Substitutions in an antibody Fv against an Actinomycetes monooxygenase

Target monooxygenase, possibly a single domain of it: MSADQPGPASGGPATFVNSFTLRTSPEEFEDVFAHTARFMERQPGFLGYTLVRHLEKPHSYVNIARWSDVAAFRAAVGQTDFRPHAEALRAISTSSSNLYLERHSAIGEAR

Starting Fv: VH: QVQLVQSGAEVKKPGASVKVSCKAFGYSLTGLLIHWVRQAPGQGLEWVGWIKFNDGDTNYAQKFQGRVTMTRDTSISTAYMELSRLRSDDTAVYYCARSLTHINLMSIWGQGTMVTVSS VL: DIQMTQSPSSVSASVGDRVTIACRASESIGDKLNWYQQRPGKAPQLLIYAADLLRSGVPSRFSGSGSGTDFTLTINSLQPEDFATYYCQQVKSSPYTFGGGTKLEIK

A model of the two together, with the target as the first chain:
């Protein structure tokens, strides 16, 4: 742990949340998203994602992705090879994204 | 729902030209490539080229350089492929297919246009 | 140009069988490979992209694998509707060449 810079909170994993409104079918969006996710899965620090669709609004989606830290996320989206994926998603949707630090989490007991 | 509808069958003589249209319906065409692929009777698929719908930029297989011209009309959401100096071995079904720019995921295909070249 | 070699050129199989189709690129294409199904008289339909990602709505009995130069399409538990010709296509660099096709015939 370097003392070079006090960063944003040193709380470990970062969570990226991106809300999409589709301009195309859910089927096409999910295919383009899976292609983008393939790129992200190979990046250092990627921990996993869950893509969800609104229960009643089939053109409303949210991606919830976890990264080992903010720097890993920023390195991944800064790569030239990410640009085609970002452009493809922007062609078929509008989105609003935020980056969060994880504060609390728990796993329920199986029942 | 995105759909590609192609113009009807054509019969041409050797030396003529043919122009096939491919009209897109549905969502926005921003960021699209329209590919053209042909299939001679009983044969496999052969990629001809693409046109970028936004700016008209094109990329052709070398085999067709000098004989193929791809264009589009953004006002009617239509792409065109023109093949000149036709010969009998250009007889094929010509398909258009769309992909999103830069990912080449050819997920939506037109119904095909039969072009027959015979004396 | 990147050459795509498919094998076998045809295969006969029974309903319920596992069928494997191979595709080989003349140089590395990473995972930039698509698989298509074409039923007689119809346009090709995309099945698999990025070597192993199933297009939305494609049955899970289809799977793809491989990277680099060697790729495989597998159909687990063949169904009567799977009678068709299958093509691979590299999408790494223009021209985006197809394999020669594999015709799947039901015994």
């Amino acid at each position: 742990m370097s003392a070079d810079q006090p960063g944003p909170a040193s709380g470990g994993p970062a969570t990226f949340v991106n809300s999409f409104t589709l301009r195309t079918s859910p089927e096409e969006f999910e295919d383009v998203f899976a292609h983008t996710a393939r790129f992200m899965e190979r990046q250092p620090g990627f921990l996993g994602y869950t893509l969800v669709r609104h229960l009643e609004k089939p053109h409303s989606y949210v991606n919830i992705a976890r990264w080992s830290d903010v720097a890993a996320f920023r390195a991944a989206v800064g790569q030239t090879d990410f640009r085609p994926h970002a452009e493809a998603l922007r062609a078929i949707s509008t989105s609003s994204s935020n980056l969060y630090l994880e504060r609390h989490s728990a796993i329920g007991e199986a029942r | 729902q995105v759909q590609l509808v192609q113009s009807g069958a054509e019969v041409k003589k050797p030396g003529a030209s043919v122009k096939v249209s491919c009209k897109a319906f549905g969502y926005s065409l921003t960021g699209l490539l329209i590919h053209w692929v042909r299939q001679a009777p009983g044969q496999g698929l052969e990629w001809v080229g693409w046109i970028k719908f936004n700016d008209g930029d094109t990329n052709y297989a070398q085999k067709f350089q000098g004989r193929v011209t791809m264009t589009r009309d953004t006002s009617i959401s239509t792409a065109y492929m023109e093949l000149s100096r036709l010969r009998s071995d250009d007889t094929a079904v010509y398909y258009c297919a769309r992909s999103l720019t830069h990912i080449n995921l050819m997920s939506i295909w037109g119904q095909g246009t039969m072009v027959t070249v015979s004396s | 140009d990147i050459q795509m070699t498919q094998s076998p050129s045809s295969v006969s199989a029974s309903v319920g069988d596992r069928v494997t189709i191979a595709c080989r690129a003349s140089e590395s294409i990473g995972d930039k490979l698509n698989w298509y199904q074409q039923r007689p008289g119809k346009a090709p339909q995309l099945l698999i992209y990025a070597a192993d990602l199933l297009r939305s709505g494609v049955p899970s009995r289809f799977s793809g694998s491989g990277s680099g130069t060697d790729f495989t399409l597998t159909i687990n538990s063949l169904q009567p509707e799977d009678f068709a010709t299958y093509y691979c296509q590299q999408v790494k660099s223009s021209p985006y060449t197809f394999g020669g096709g594999t015709k799947l015939e039901i015994k």

The site was a largely helical surface, with target E27, E28, D31, V32, H35 and R38 along one stretch and P84, E87, A88, A91 and I92 along another. Residues are numbered sequentially along each chain, not by an antibody scheme, and antibody residues are marked VH or VL. Nothing was measured: every structure and outcome here was computed.

In the starting model, VH R98 formed a salt bridge with target E28, while VH L100 and I103 covered target V32 and A88. VL D31 and D52 both paired with target R38, and VL Y49 and S56 hydrogen-bonded to target D31. Each mutant was built on the running best, initially this Fv, and compared with it.

The first mutant, VH L105→V/VL D31→R/VL R55→K, was expected to reduce affinity greatly, and it could not be placed reliably on the target. VL D31 had formed salt bridges with target R38 and R42, whereas the other two residues only grazed target D31. An arginine facing two arginines would plausibly be repelled, although that substitution was not tested alone.

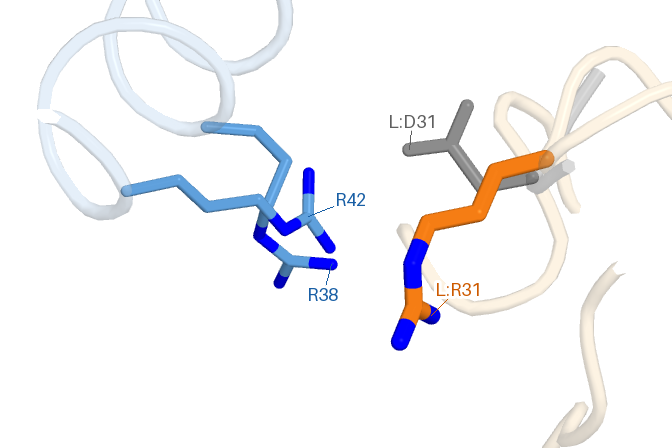
VL D31→R beside target R38 and R42, with the old side chain gray, the new one orange and target residues blue. Here and below, any dashes link polar atoms that lie close in one sampled model; the text follows the consensus of the predictions, so the two can differ.

With VH R98→F, computed binding went down sharply. The arginine had paired with target E28, and the mutant had no dependable binding geometry. Phenylalanine offers a carboxylate neither positive charge nor a hydrogen bond donor, so this single substitution suggested that the salt bridge was an anchor.

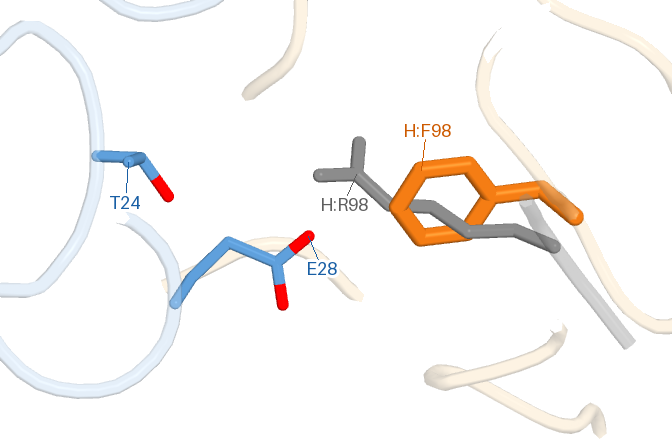
VH R98→F with target T24 and E28.

VH Y27→Q/VH T30→L/VL D52→Q brought a large drop in predicted affinity and left the complex uncertain. VH Y27 had rested against target R23 and T24, VH T30 had brushed target A91, and VL D52 had paired with target R38. Losing the ring or the negative charge could have been responsible.

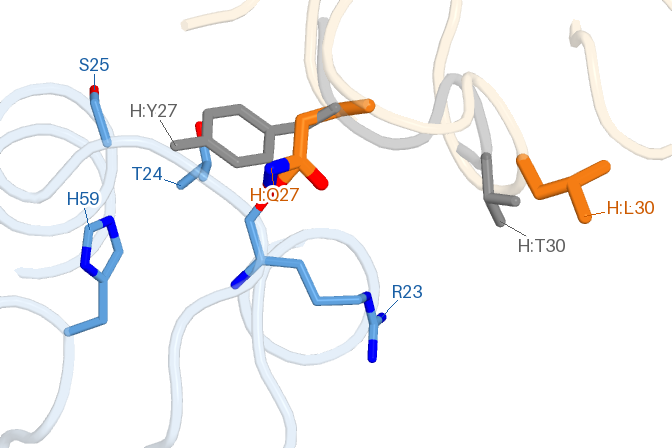
VH Y27→Q/T30→L with target R23, T24, S25 and H59.

For VH Y27→K/VL L53→V/VL S56→N, computed binding fell steeply, and no new contacts could be trusted. VL L53 had lain against target R38, while VL S56 had touched target E27 and hydrogen-bonded through its backbone to target D31. A shorter valine, a bulkier asparagine or a lysine near target R23 might each have disturbed the fit.

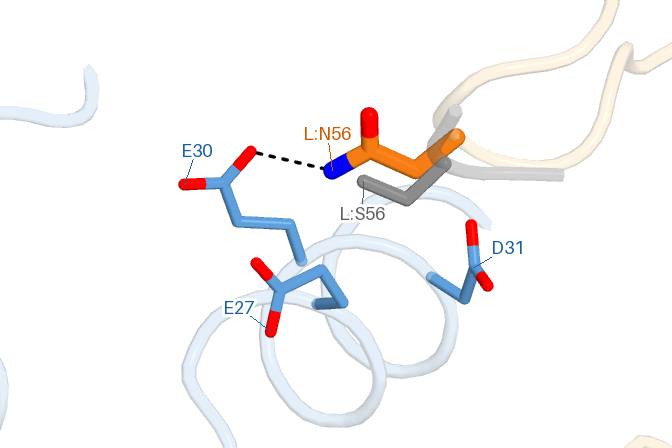
VL S56→N with target E27, E30 and D31.

VH G31→A/H102→Y/I103→L was expected to enhance affinity and became the running best. VH A31 gained a light touch on target A91, and VH Y102 reached target E87 as well as P84, which the histidine had contacted. VH L103 kept target A88 but gave up V32 and H35, and VL A50 lost its backbone hydrogen bond to target R38. The larger aromatic side chain may have outweighed these losses, but its contribution was not isolated.

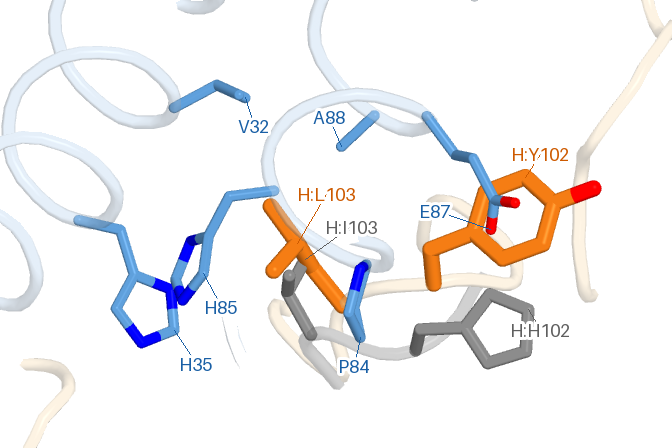
VH H102→Y/I103→L with target V32, H35, P84, H85, E87 and A88.

VL R55→K alone left computed binding essentially unchanged and was not kept. Lysine skimmed target D31 just as arginine had, and new contacts elsewhere, including a hydrogen bond from VH Y27 to target H59, brought no net benefit. This made the lysine a less likely cause of the first mutant's decline.

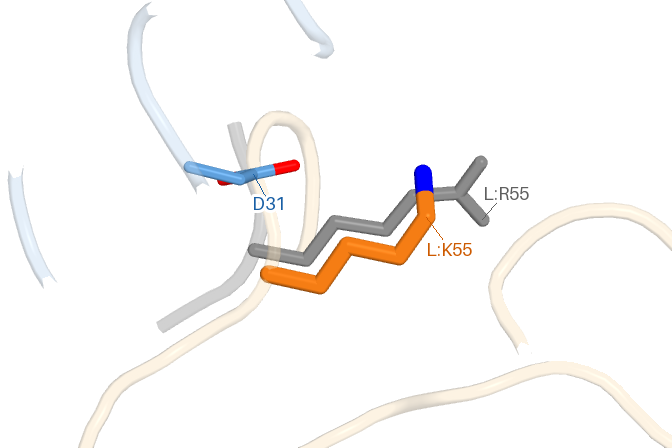
VL R55→K with target D31.

After VH L105→M, predicted affinity held steady, so leucine stayed. It had only grazed target D31 and H35, whereas the longer, flexible methionine settled against that histidine. Closer nonpolar contact here apparently added little.

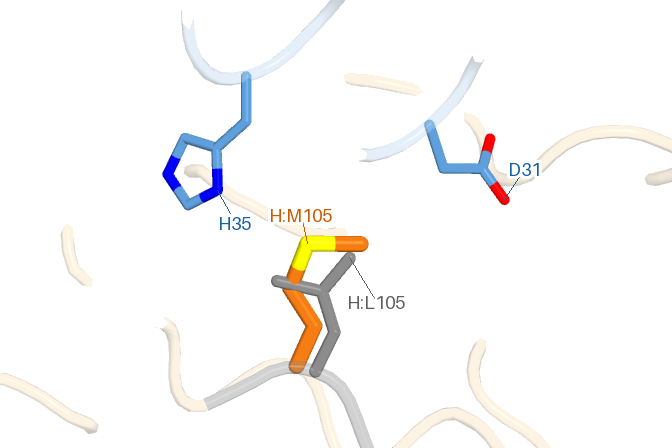
VH L105→M with target D31 and H35.

The mutant VH Y27→D/VH L103→H/VL L53→Q was expected to reduce affinity severely, and its position on the target was unresolved. The replaced residues had leaned on target R23 and T24, A88, and R38, respectively. All three became more polar, which probably suited those packing roles poorly.

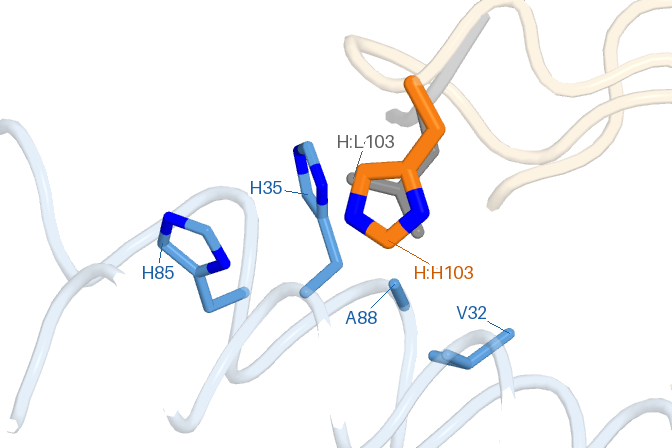
VH L103→H with target V32, H35, H85 and A88.

VL D52→W/L53→Q/R55→N sent computed binding far down, with no credible arrangement of the complex. VL D52 and L53 had held target R38 by charge and packing, while VL R55 had scarcely reached target D31. Changing both of those partners of target R38, one to a bulky uncharged ring, was a plausible cause.

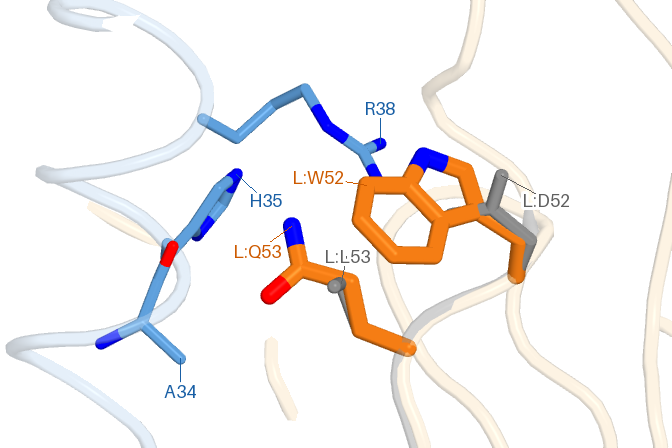
VL D52→W/L53→Q, overlaid on the earlier design's pose, with target A34, H35 and R38.

With VH A31→L/VH L103→A/VL R55→H, computed binding went down. Two faint contacts became firmer: VH L31 pressed on target A91, and VL H55 packed against and hydrogen-bonded to target D31. However, VH A103 lost the leucine's contact with target A88 and only brushed target H35. The missing hydrophobic bulk may have cost more than the new contacts supplied.

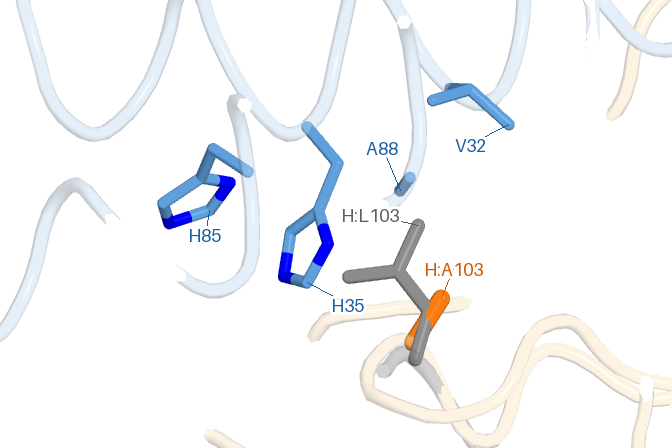
VH L103→A with target V32, H35, H85 and A88.

The single substitution VH S107→N was expected to enhance affinity and was carried forward. Serine had hardly reached target E28, but the longer asparagine hydrogen-bonded to it, a likely source of the gain because an amide donates well to a carboxylate. The surrounding interface shifted too. VH T101 met target A88 and VL A50 regained its bond to target R38, while VH Y102 left target E87 and VH L103 left target A88.

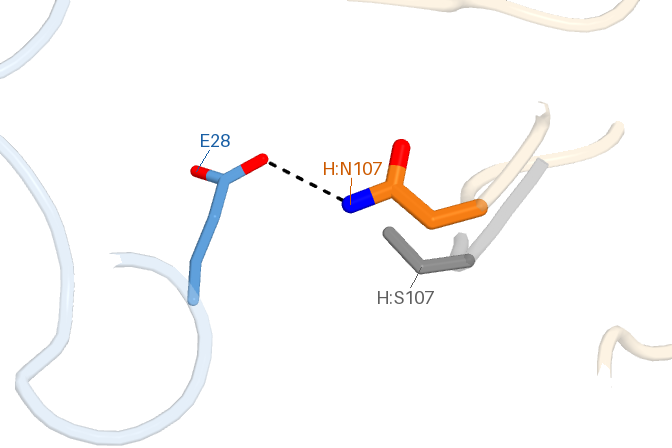
VH S107→N with target E28.

VH L100→V/T101→W/N107→F lowered predicted affinity by a wide margin. VH V100 kept target A88 but lost I92. VH T101 had hydrogen-bonded to the backbone of target P84 and packed against P84, E87 and A88, which tryptophan merely skimmed. VH F107 lay across target E28, D31 and V32 without the asparagine's hydrogen bond. Added aromatic bulk seemed a poor exchange for those specific interactions.

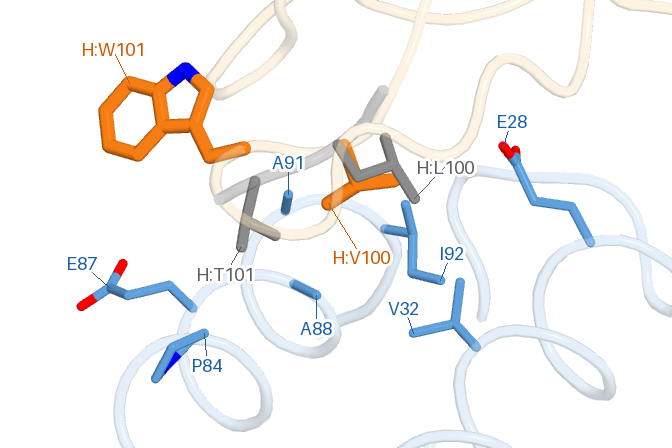
VH L100→V/T101→W with target E28, V32, P84, E87, A88, A91 and I92.

For VH S99→T/Y102→I/L103→I, the expectation was reduced affinity. VH positions 99 and 102 had no stable target contact before or after. VH I103 retained the leucine's contacts, by then target H35, P84 and H85, and added target A88. The contacts did not explain the decline.

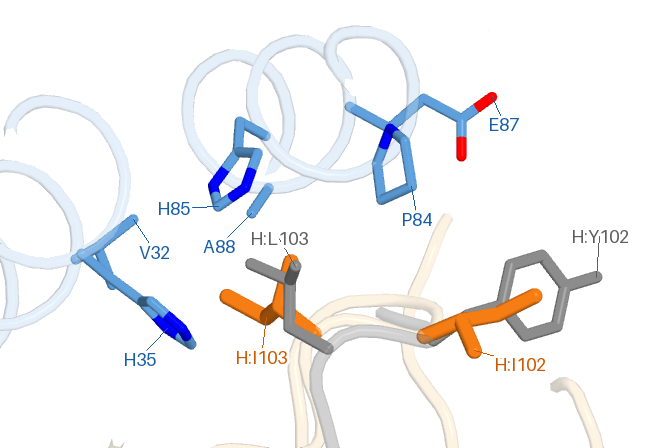
VH Y102→I/L103→I with target V32, H35, P84, H85, E87 and A88.

With VH A31→D/L32→V/L105→R, computed binding went up, giving a new running best. Where VH L105 had lacked a lasting contact, arginine packed against target D31 and formed a salt bridge. VH position 31 still only grazed target A91, and VH position 32 made no steady contact. Nearby, VH Y102 gained target E87 and A88, and VH L103 traded target P84 and H85 for V32. The charge pair, the repacking or both could have helped.

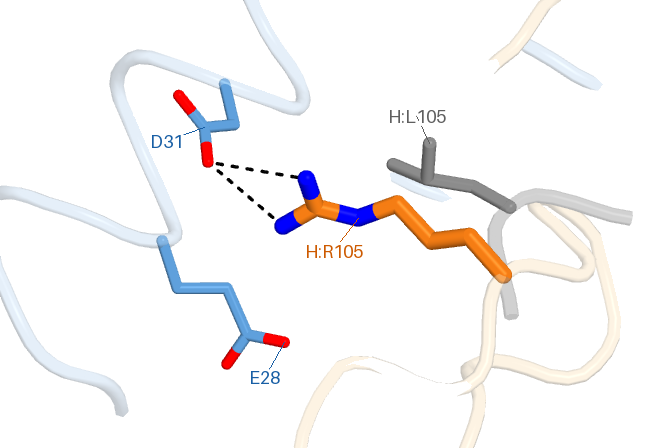
VH L105→R with target E28 and D31.

VH D55→N/D57→E/R105→M made no appreciable difference to computed binding and was set aside. VH positions 55 and 57 had no persistent target contact in either form. VH M105 lost the salt bridge but still lay against target D31, suggesting that packing there could suffice, unless the other substitutions masked a loss.

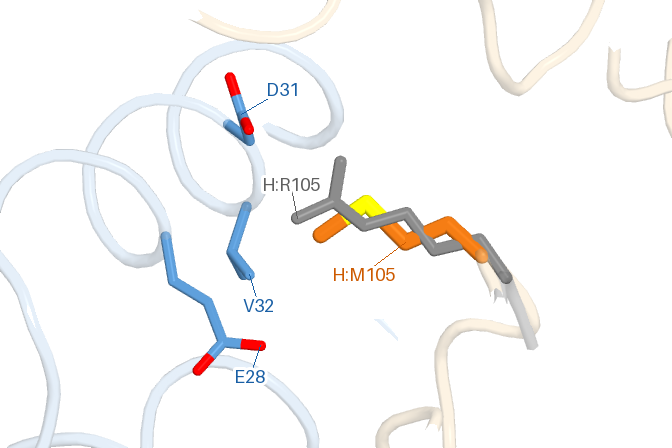
VH R105→M with target E28, D31 and V32.

The best design overall carried VH G31→D/L32→V/H102→Y/I103→L/L105→R/S107→N, with VL unchanged. It was expected to bind far better than the starting Fv, and its interface was modelled with confidence.

Final Fv: VH: QVQLVQSGAEVKKPGASVKVSCKAFGYSLTDVLIHWVRQAPGQGLEWVGWIKFNDGDTNYAQKFQGRVTMTRDTSISTAYMELSRLRSDDTAVYYCARSLTYLNRMNIWGQGTMVTVSS VL: DIQMTQSPSSVSASVGDRVTIACRASESIGDKLNWYQQRPGKAPQLLIYAADLLRSGVPSRFSGSGSGTDFTLTINSLQPEDFATYYCQQVKSSPYTFGGGTKLEIK

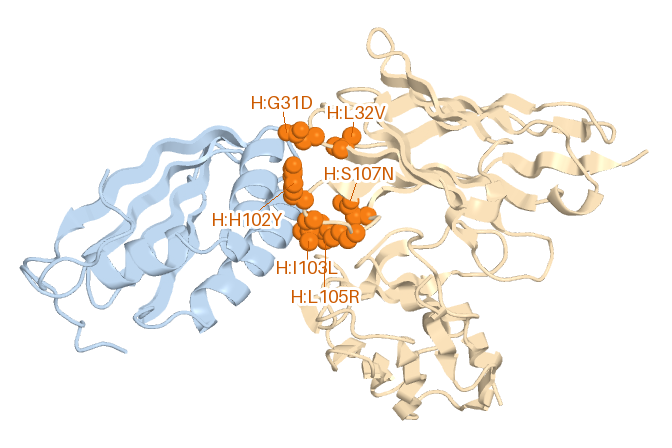
The final complex, with the target pale blue, the Fv pale orange and side chains that differ from the start as orange spheres.

The predictions favored a binder that matched the target's charges and covered its nonpolar patch. Target E28 was best served by arginine at VH 98 and a hydrogen-bonding asparagine at VH 107, the two preferences supported by single substitutions. Target R38 was met by aspartates at VL 31 and 52, leucine at VL 53 and the backbone of VL A50. Target D31 took hydrogen bonds from VL Y49 and S56 and packing from a long side chain at VH 105, either arginine or methionine. Leucines at VH 100 and 103 covered target I92, V32 and H35, while tyrosine at VH 102 spanned target P84, E87 and A88.

The predictions disfavored phenylalanine in place of VH R98. On the weaker evidence of combined substitutions, they also argued against removing or reversing the negative charges facing target R38, making the interface leucines smaller or polar, and putting large rings at VH 101 and 107. Every mutant that replaced VH Y27 also fared poorly, although that residue was not among the final design's main contacts.